An arginine on a β-strand marks this site on N-acyl-L-amino acid amidohydrolase, beside a largely hydrophobic groove between helices. The starting 64-residue minibinder pairs a strand with that one, lays its first helix in the groove, and rests its second against the target's N-terminal helix. All structures and binding effects here come from computation, not experiment.

Target: MNQEKARLAGEIKARVNELESQLVAIRRDIHAHPELGFDTLRTASLVTDYLQALGLNPRTGVGRSGVVVDIDGAEPGKTLLLRADMDALPIHEQTGLPFASRYPGKMHACGHDIHTATMLGVATILPHYRQQLKRPGPADIPARGRDARKWR

Starting binder: QPEFKLAQAIVASLFNALIRAGELPSEEGSLEIYLLDEDGEIVVEEPFAPDEEFSDEDIEEILQ

Each step mutates the template, meaning the best binder so far, which is initially the starting design.

## Step 1: L18, E23, L31

The binder bearing L18->Y, E23->I and L31->Y is predicted to stick to the target worse than the template. L18, on the first helix, fills a patch of target L23, V24, I114, A117 and T118. Tyrosine keeps only I114 and a hydrogen bond to T118, suggesting its hydroxyl suits this greasy spot poorly. New packing from binder I23 and Y31 apparently does not compensate.

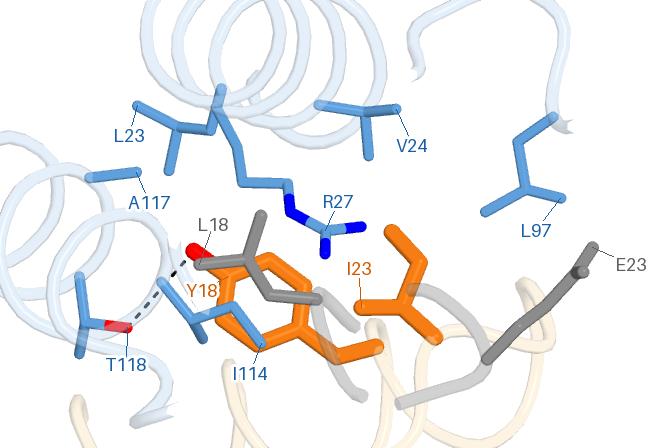
L18->Y and E23->I by target V24, R27 and I114, with old side chains gray, new ones orange and target residues blue. In every panel, a dashed line is a polar contact in that particular model; the text goes by what most predictions agree on, which may be fewer bonds.

## Step 2: L18, G22, S30, E45

As for L18->F, G22->A, S30->N and E45->Q, the binder is expected to bind about as well as before. Lacking the hydroxyl, F18 keeps most of the patch, trading target T118 for R27. The other three hardly meet the target, and binder A21 loses its backbone hydrogen bond to target R28.

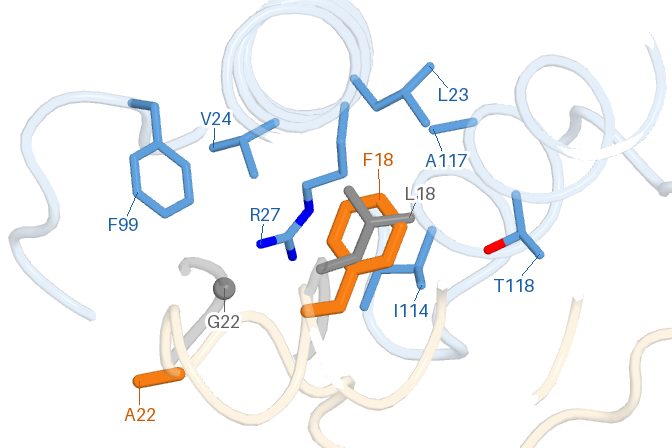
L18->F and G22->A by target L23, R27 and I114.

## Step 3: L14, E32, L36

Following L14->D, E32->R and L36->V, the modelled complex is far less stable, with no reliable binding mode. L14 sits among target V16, T118, G121, V122 and I125, where burying a charge should be costly. Binder R32 also replaces the salt bridge to target R83 with a likely repulsion.

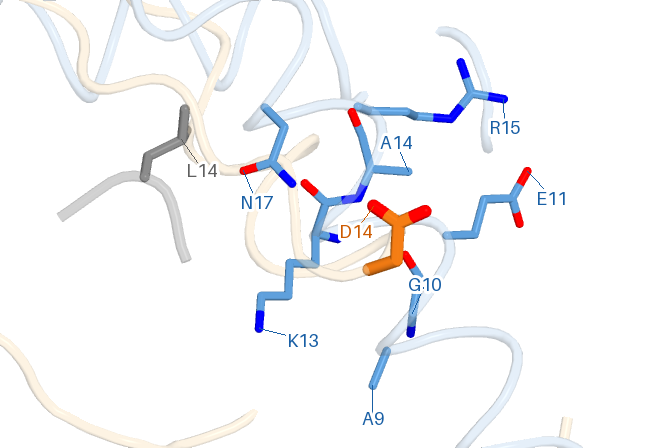
L14->D overlaid on the earlier design's pose, with target K13, A14 and N17.

## Step 4: A7, L24, L31

The binder bearing A7->V, L24->N and L31->I is predicted to hold on as well as the template. V7 extends its reach from target L80 to L82 and L126, while N24 gives up target L97. On the strand, I31 retains target H115 and T118, so another aliphatic residue seems to fit.

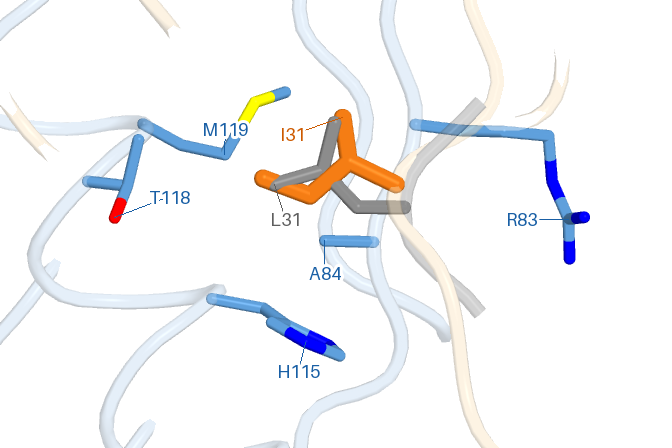
L31->I by target H115 and T118.

## Step 5: L18, S30, E38

With L18->V, S30->Y and E38->I, predicted binding ends up about the same. The smaller V18 loses target V24 and T118 but gains R27, so the patch appears to accept several hydrophobic sizes. Y30 only brushes target H115, and I38 leaves target G77.

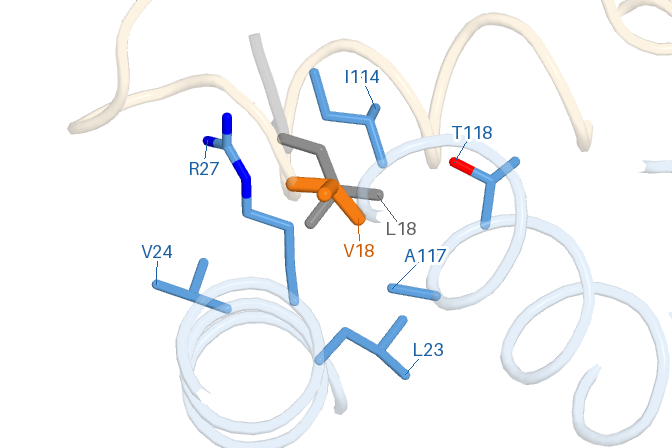
L18->V by target L23, I114 and A117.

## Step 6: L6, V11, A21, L36

Following L6->M, V11->P, A21->M and L36->M, the computed complex is far less stable and has no dependable arrangement. Proline removes a backbone hydrogen bond in the middle of the groove-binding helix, making it my main suspect. Still, the methionines also alter positions touching target L126, V24 and L81.

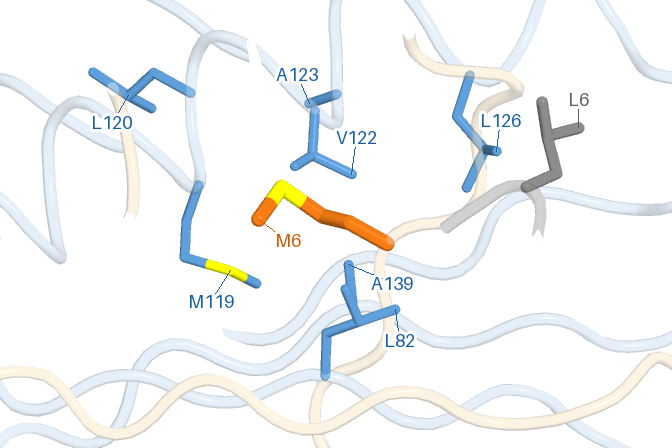
L6->M overlaid on the earlier design's pose, with target L82, V122 and L126.

## Step 7: P25, L36, L63

The binder bearing P25->D, L36->Q and L63->F is predicted to stick less well. The pose moves: Q36 loses leucine's backbone bond to target T79 and its packing on L81, and binder E32 loses its salt bridge. On the second helix, F63 trades target A9 for I12. Loosened strand pairing is a plausible cause.

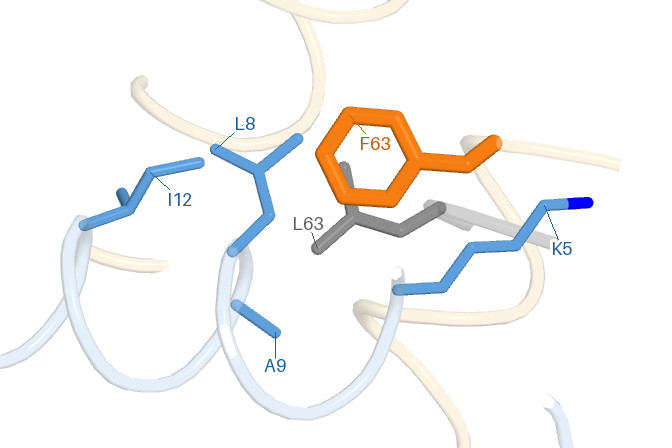
L63->F by target K5, L8 and I12.

## Step 8: I19, E23, L31, Y34

As for I19->V, E23->R, L31->H and Y34->N, predicted binding is far worse, and no convincing pose emerges. L31 and Y34 pack from the binder's strand onto target T118 and L81, respectively, so polar replacements probably weaken that edge. R23 may also repel nearby target R27.

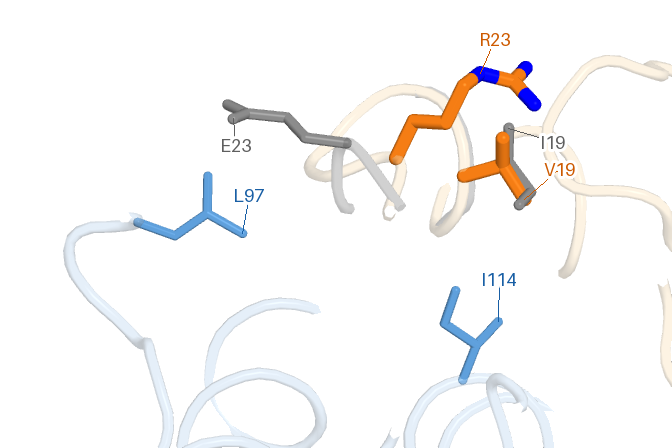
E23->R and I19->V with target L97 and I114.

## Step 9: A7, A9, L14, L31

Following A7->Q, A9->L, L14->I and L31->K, the modelled complex is far less stable, without a trustworthy fit. Q7 and K31 put polar groups where the template packs against target L80 and T118. I14 stays hydrophobic, though its β-branch may suit the helix poorly. These effects cannot be separated.

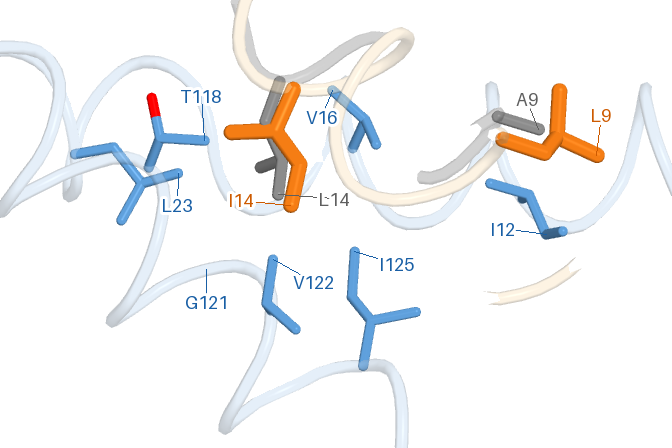
L14->I and A9->L by target I12, V16 and V122.

## Step 10: D37, E38, E60

The binder bearing D37->R, E38->A and E60->K is expected to stick as well as the template. K60 lies against target A6 just as glutamate does, R37 still only grazes target K78, and A38 drops target G77. None of the original acids forms a salt bridge to the target, which may explain the tolerance.

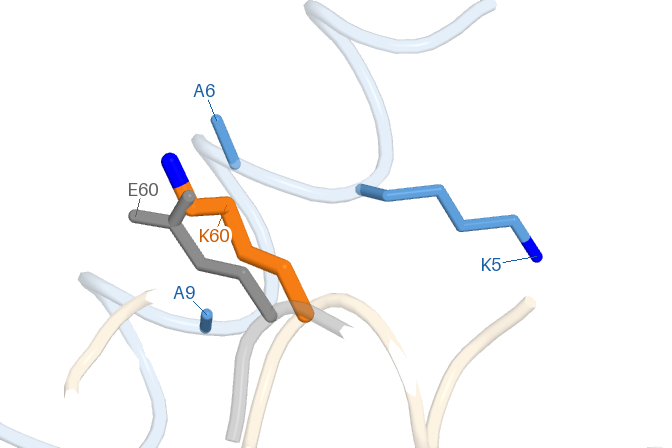
E60->K by target K5, A6 and A9.

## Step 11: E3, I10, Q64

With E3->D, I10->W and Q64->L, the binder ends up binding worse in the prediction. I10 nestles against target I12, V122, I125 and L126. Tryptophan leaves V122 and L126 for R15, V16 and Y129, and neighbouring binder L6 loses its packing. The ring is probably too bulky for the groove.

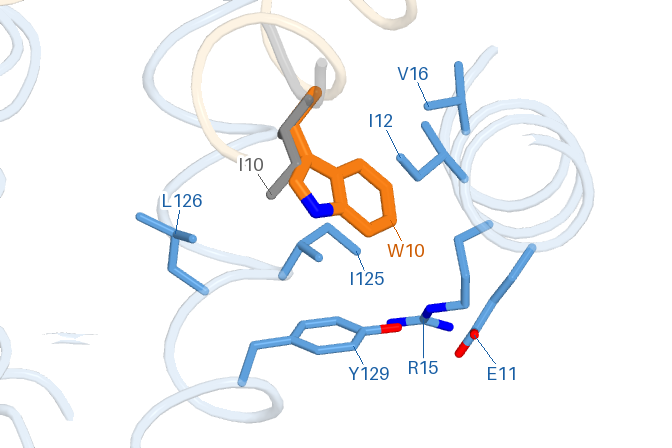
I10->W by target I12, I125 and Y129.

## Step 12: L6, L36, E38

Following L6->A, L36->F and E38->L, the complex is predicted to be less stable. F36 preserves the strand contacts and L38 adds target P76. However, A6 is too short to reach target L126 and Y129, making lost helix packing the likelier explanation.

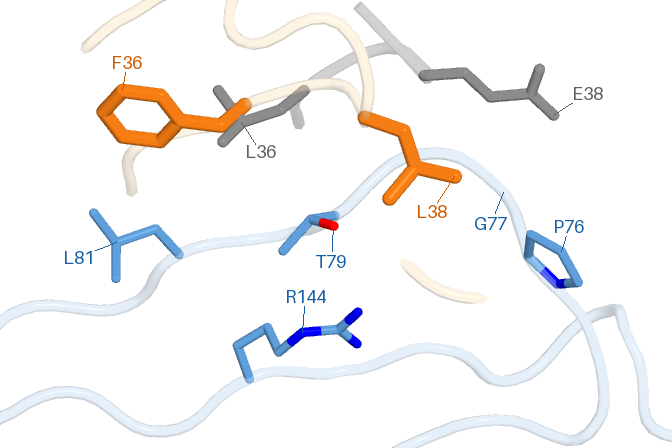
L36->F and E38->L by target G77, T79 and L81.

## Step 13: A17, G22, S30

The binder bearing A17->G, G22->D and S30->A is predicted to stick worse than the template. D22 gains salt bridges to target R27 and R28, so the new contacts alone do not explain this. G17 loses packing on target E20 and may weaken its helix, while the loop may need glycine's flexibility at 22.

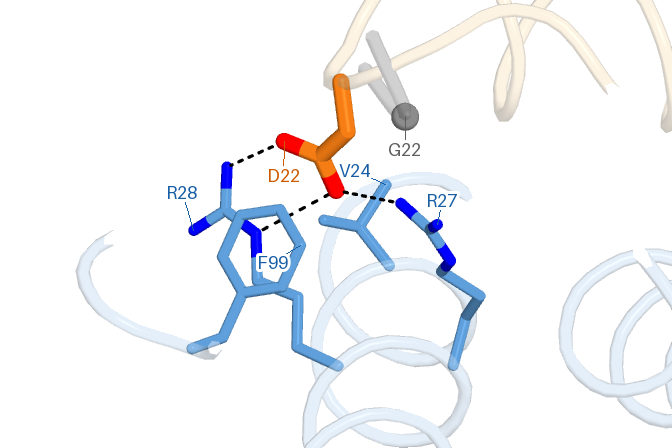
G22->D by target R27, R28 and F99.

## Step 14: S13, L18, E38, D56

As for S13->A, L18->F, E38->D and D56->E, computed binding is about unchanged. A13 settles against target V16, and F18 adds target R27 to all of leucine's contacts. E56 keeps the salt bridge to target K13, while the shorter D38 slips from target G77.

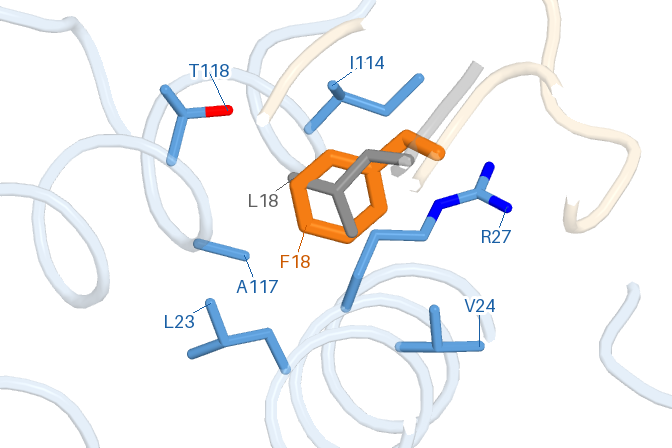
L18->F by target L23, V24, R27 and I114.

## Step 15: L14, E27, E32

Following L14->K, E27->P and E32->A, the modelled complex is far less stable, with no credible docking. Position 14 again brings charge into the hydrophobic groove, A32 cannot form a salt bridge to target R83, and proline constrains the loop by target C110. Any could contribute.

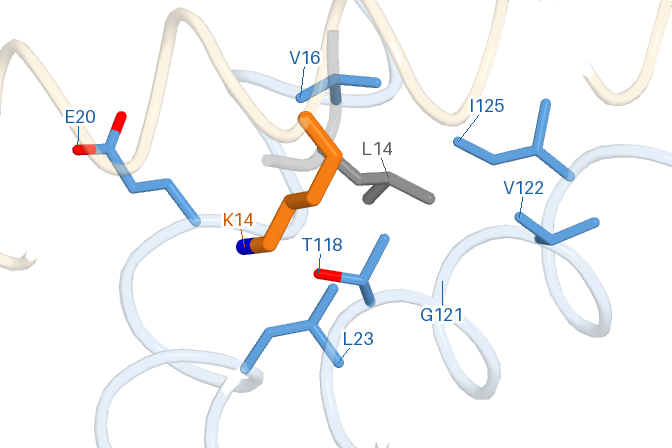
L14->K by target V16, T118 and V122.

## Step 16: S13, L18, P47

The binder bearing S13->A, L18->F and P47->S is predicted to stick better and becomes the template. A13 and F18 repeat their step 14 contacts, and both suit nonpolar surfaces. Binder E38 now bonds backbone to backbone with target G77. S47 makes no lasting contact, so the difference from step 14 may reflect an indirect effect or the retention of E38 and D56.

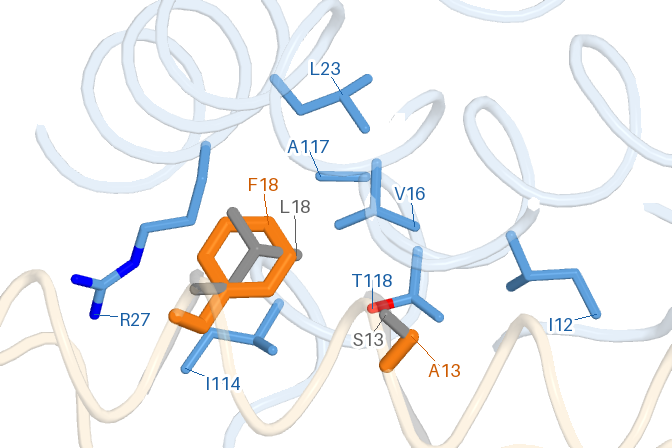
L18->F and S13->A by target V16, L23 and I114.

## Step 17: A9, F15, E27, I59

With A9->G, F15->P, E27->D and I59->L, predicted binding ends up far worse. P15 loses phenylalanine's contact with target T118, and binder F4, V11 and A13 also lose packing, although L59 adds target K13. Glycine and proline together probably destabilize the first helix.

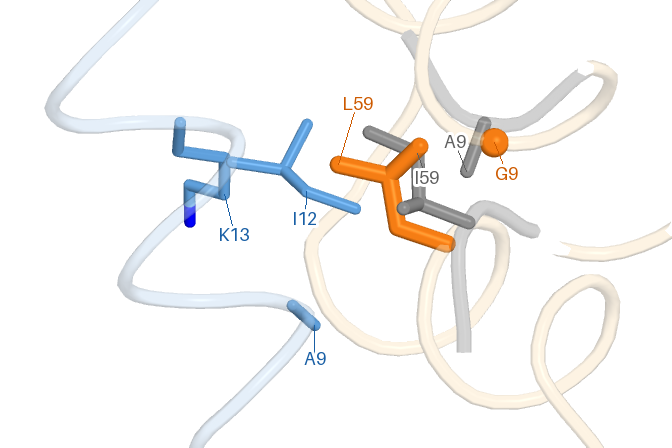
I59->L and A9->G by target A9, I12 and K13.

## Step 18: E32, D39, L63

Following E32->W, D39->M and L63->Y, the computed complex is less stable. W32 keeps the backbone bond to target R83 but not the salt bridge. Y63 loses target A9 and I12 and the backbone bond to K5, suggesting leucine fits better. M39 stays clear of the target.

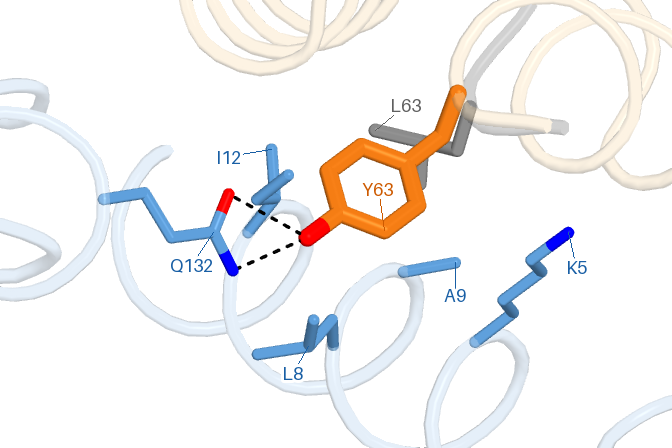
L63->Y by target K5, L8 and I12.

## Step 19: Q8, L24, E45, P50

The binder bearing Q8->E, L24->P, E45->S and P50->A is predicted to stick better and becomes the template. E8 newly grazes target R146 and W151, A50 brushes target K150, and binder V11 and F15 now pack on W151. P24 still skims target I114, and S45 makes no contact. Engaging the target's basic tail may explain the gain, but no single mutation can be credited.

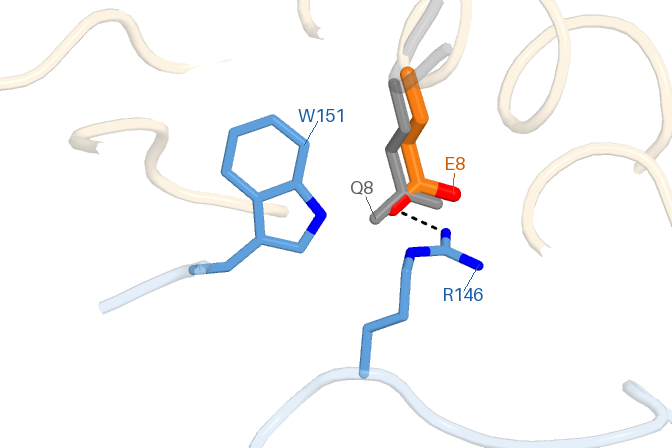
Q8->E by target R146 and W151.

## What the target asks for

The best design combines the mutations of steps 16 and 19 and is predicted to bind far better than the start.

Final binder: QPEFKLAEAIVAALFNAFIRAGEPPSEEGSLEIYLLDEDGEIVVSESFAADEEFSDEDIEEILQ

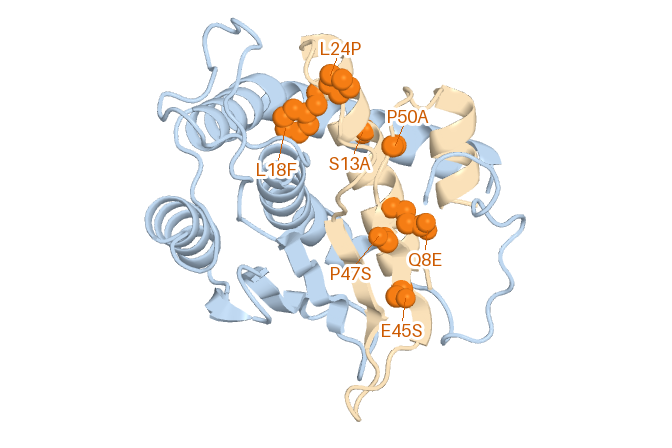
The final complex, with the target pale blue, the binder pale orange and side chains differing from the start as orange spheres.

The predictions favor an unbroken first helix with aliphatic L6, I10 and L14 in the groove lined by target I12, V16, V122 and L126. They favor alanine at binder 13 and a hydrophobe at 18, phenylalanine in the best design, against target L23, V24 and I114.

The binder's strand should pair with target T79, L81 and R83, keeping an aliphatic residue at 31 and hydrophobic packing at 34 and 36. Every variant replacing E32 fares worse in the predictions, though always alongside other mutations, and the final model retains only its backbone bond.

Binder L63 covers the target's N-terminal helix, while V11, F15, F48 and F54 pack on target W151. Around the rim, binder acids E23, D56, D58 and E61 meet target R27 and R28, K13, K150 and R149, respectively.

Since mutations come in groups, the cautions are inferences: avoid proline or glycine within the first helix, charge at 14 or 31, a small residue at 6, and bulky rings at 10 or 63.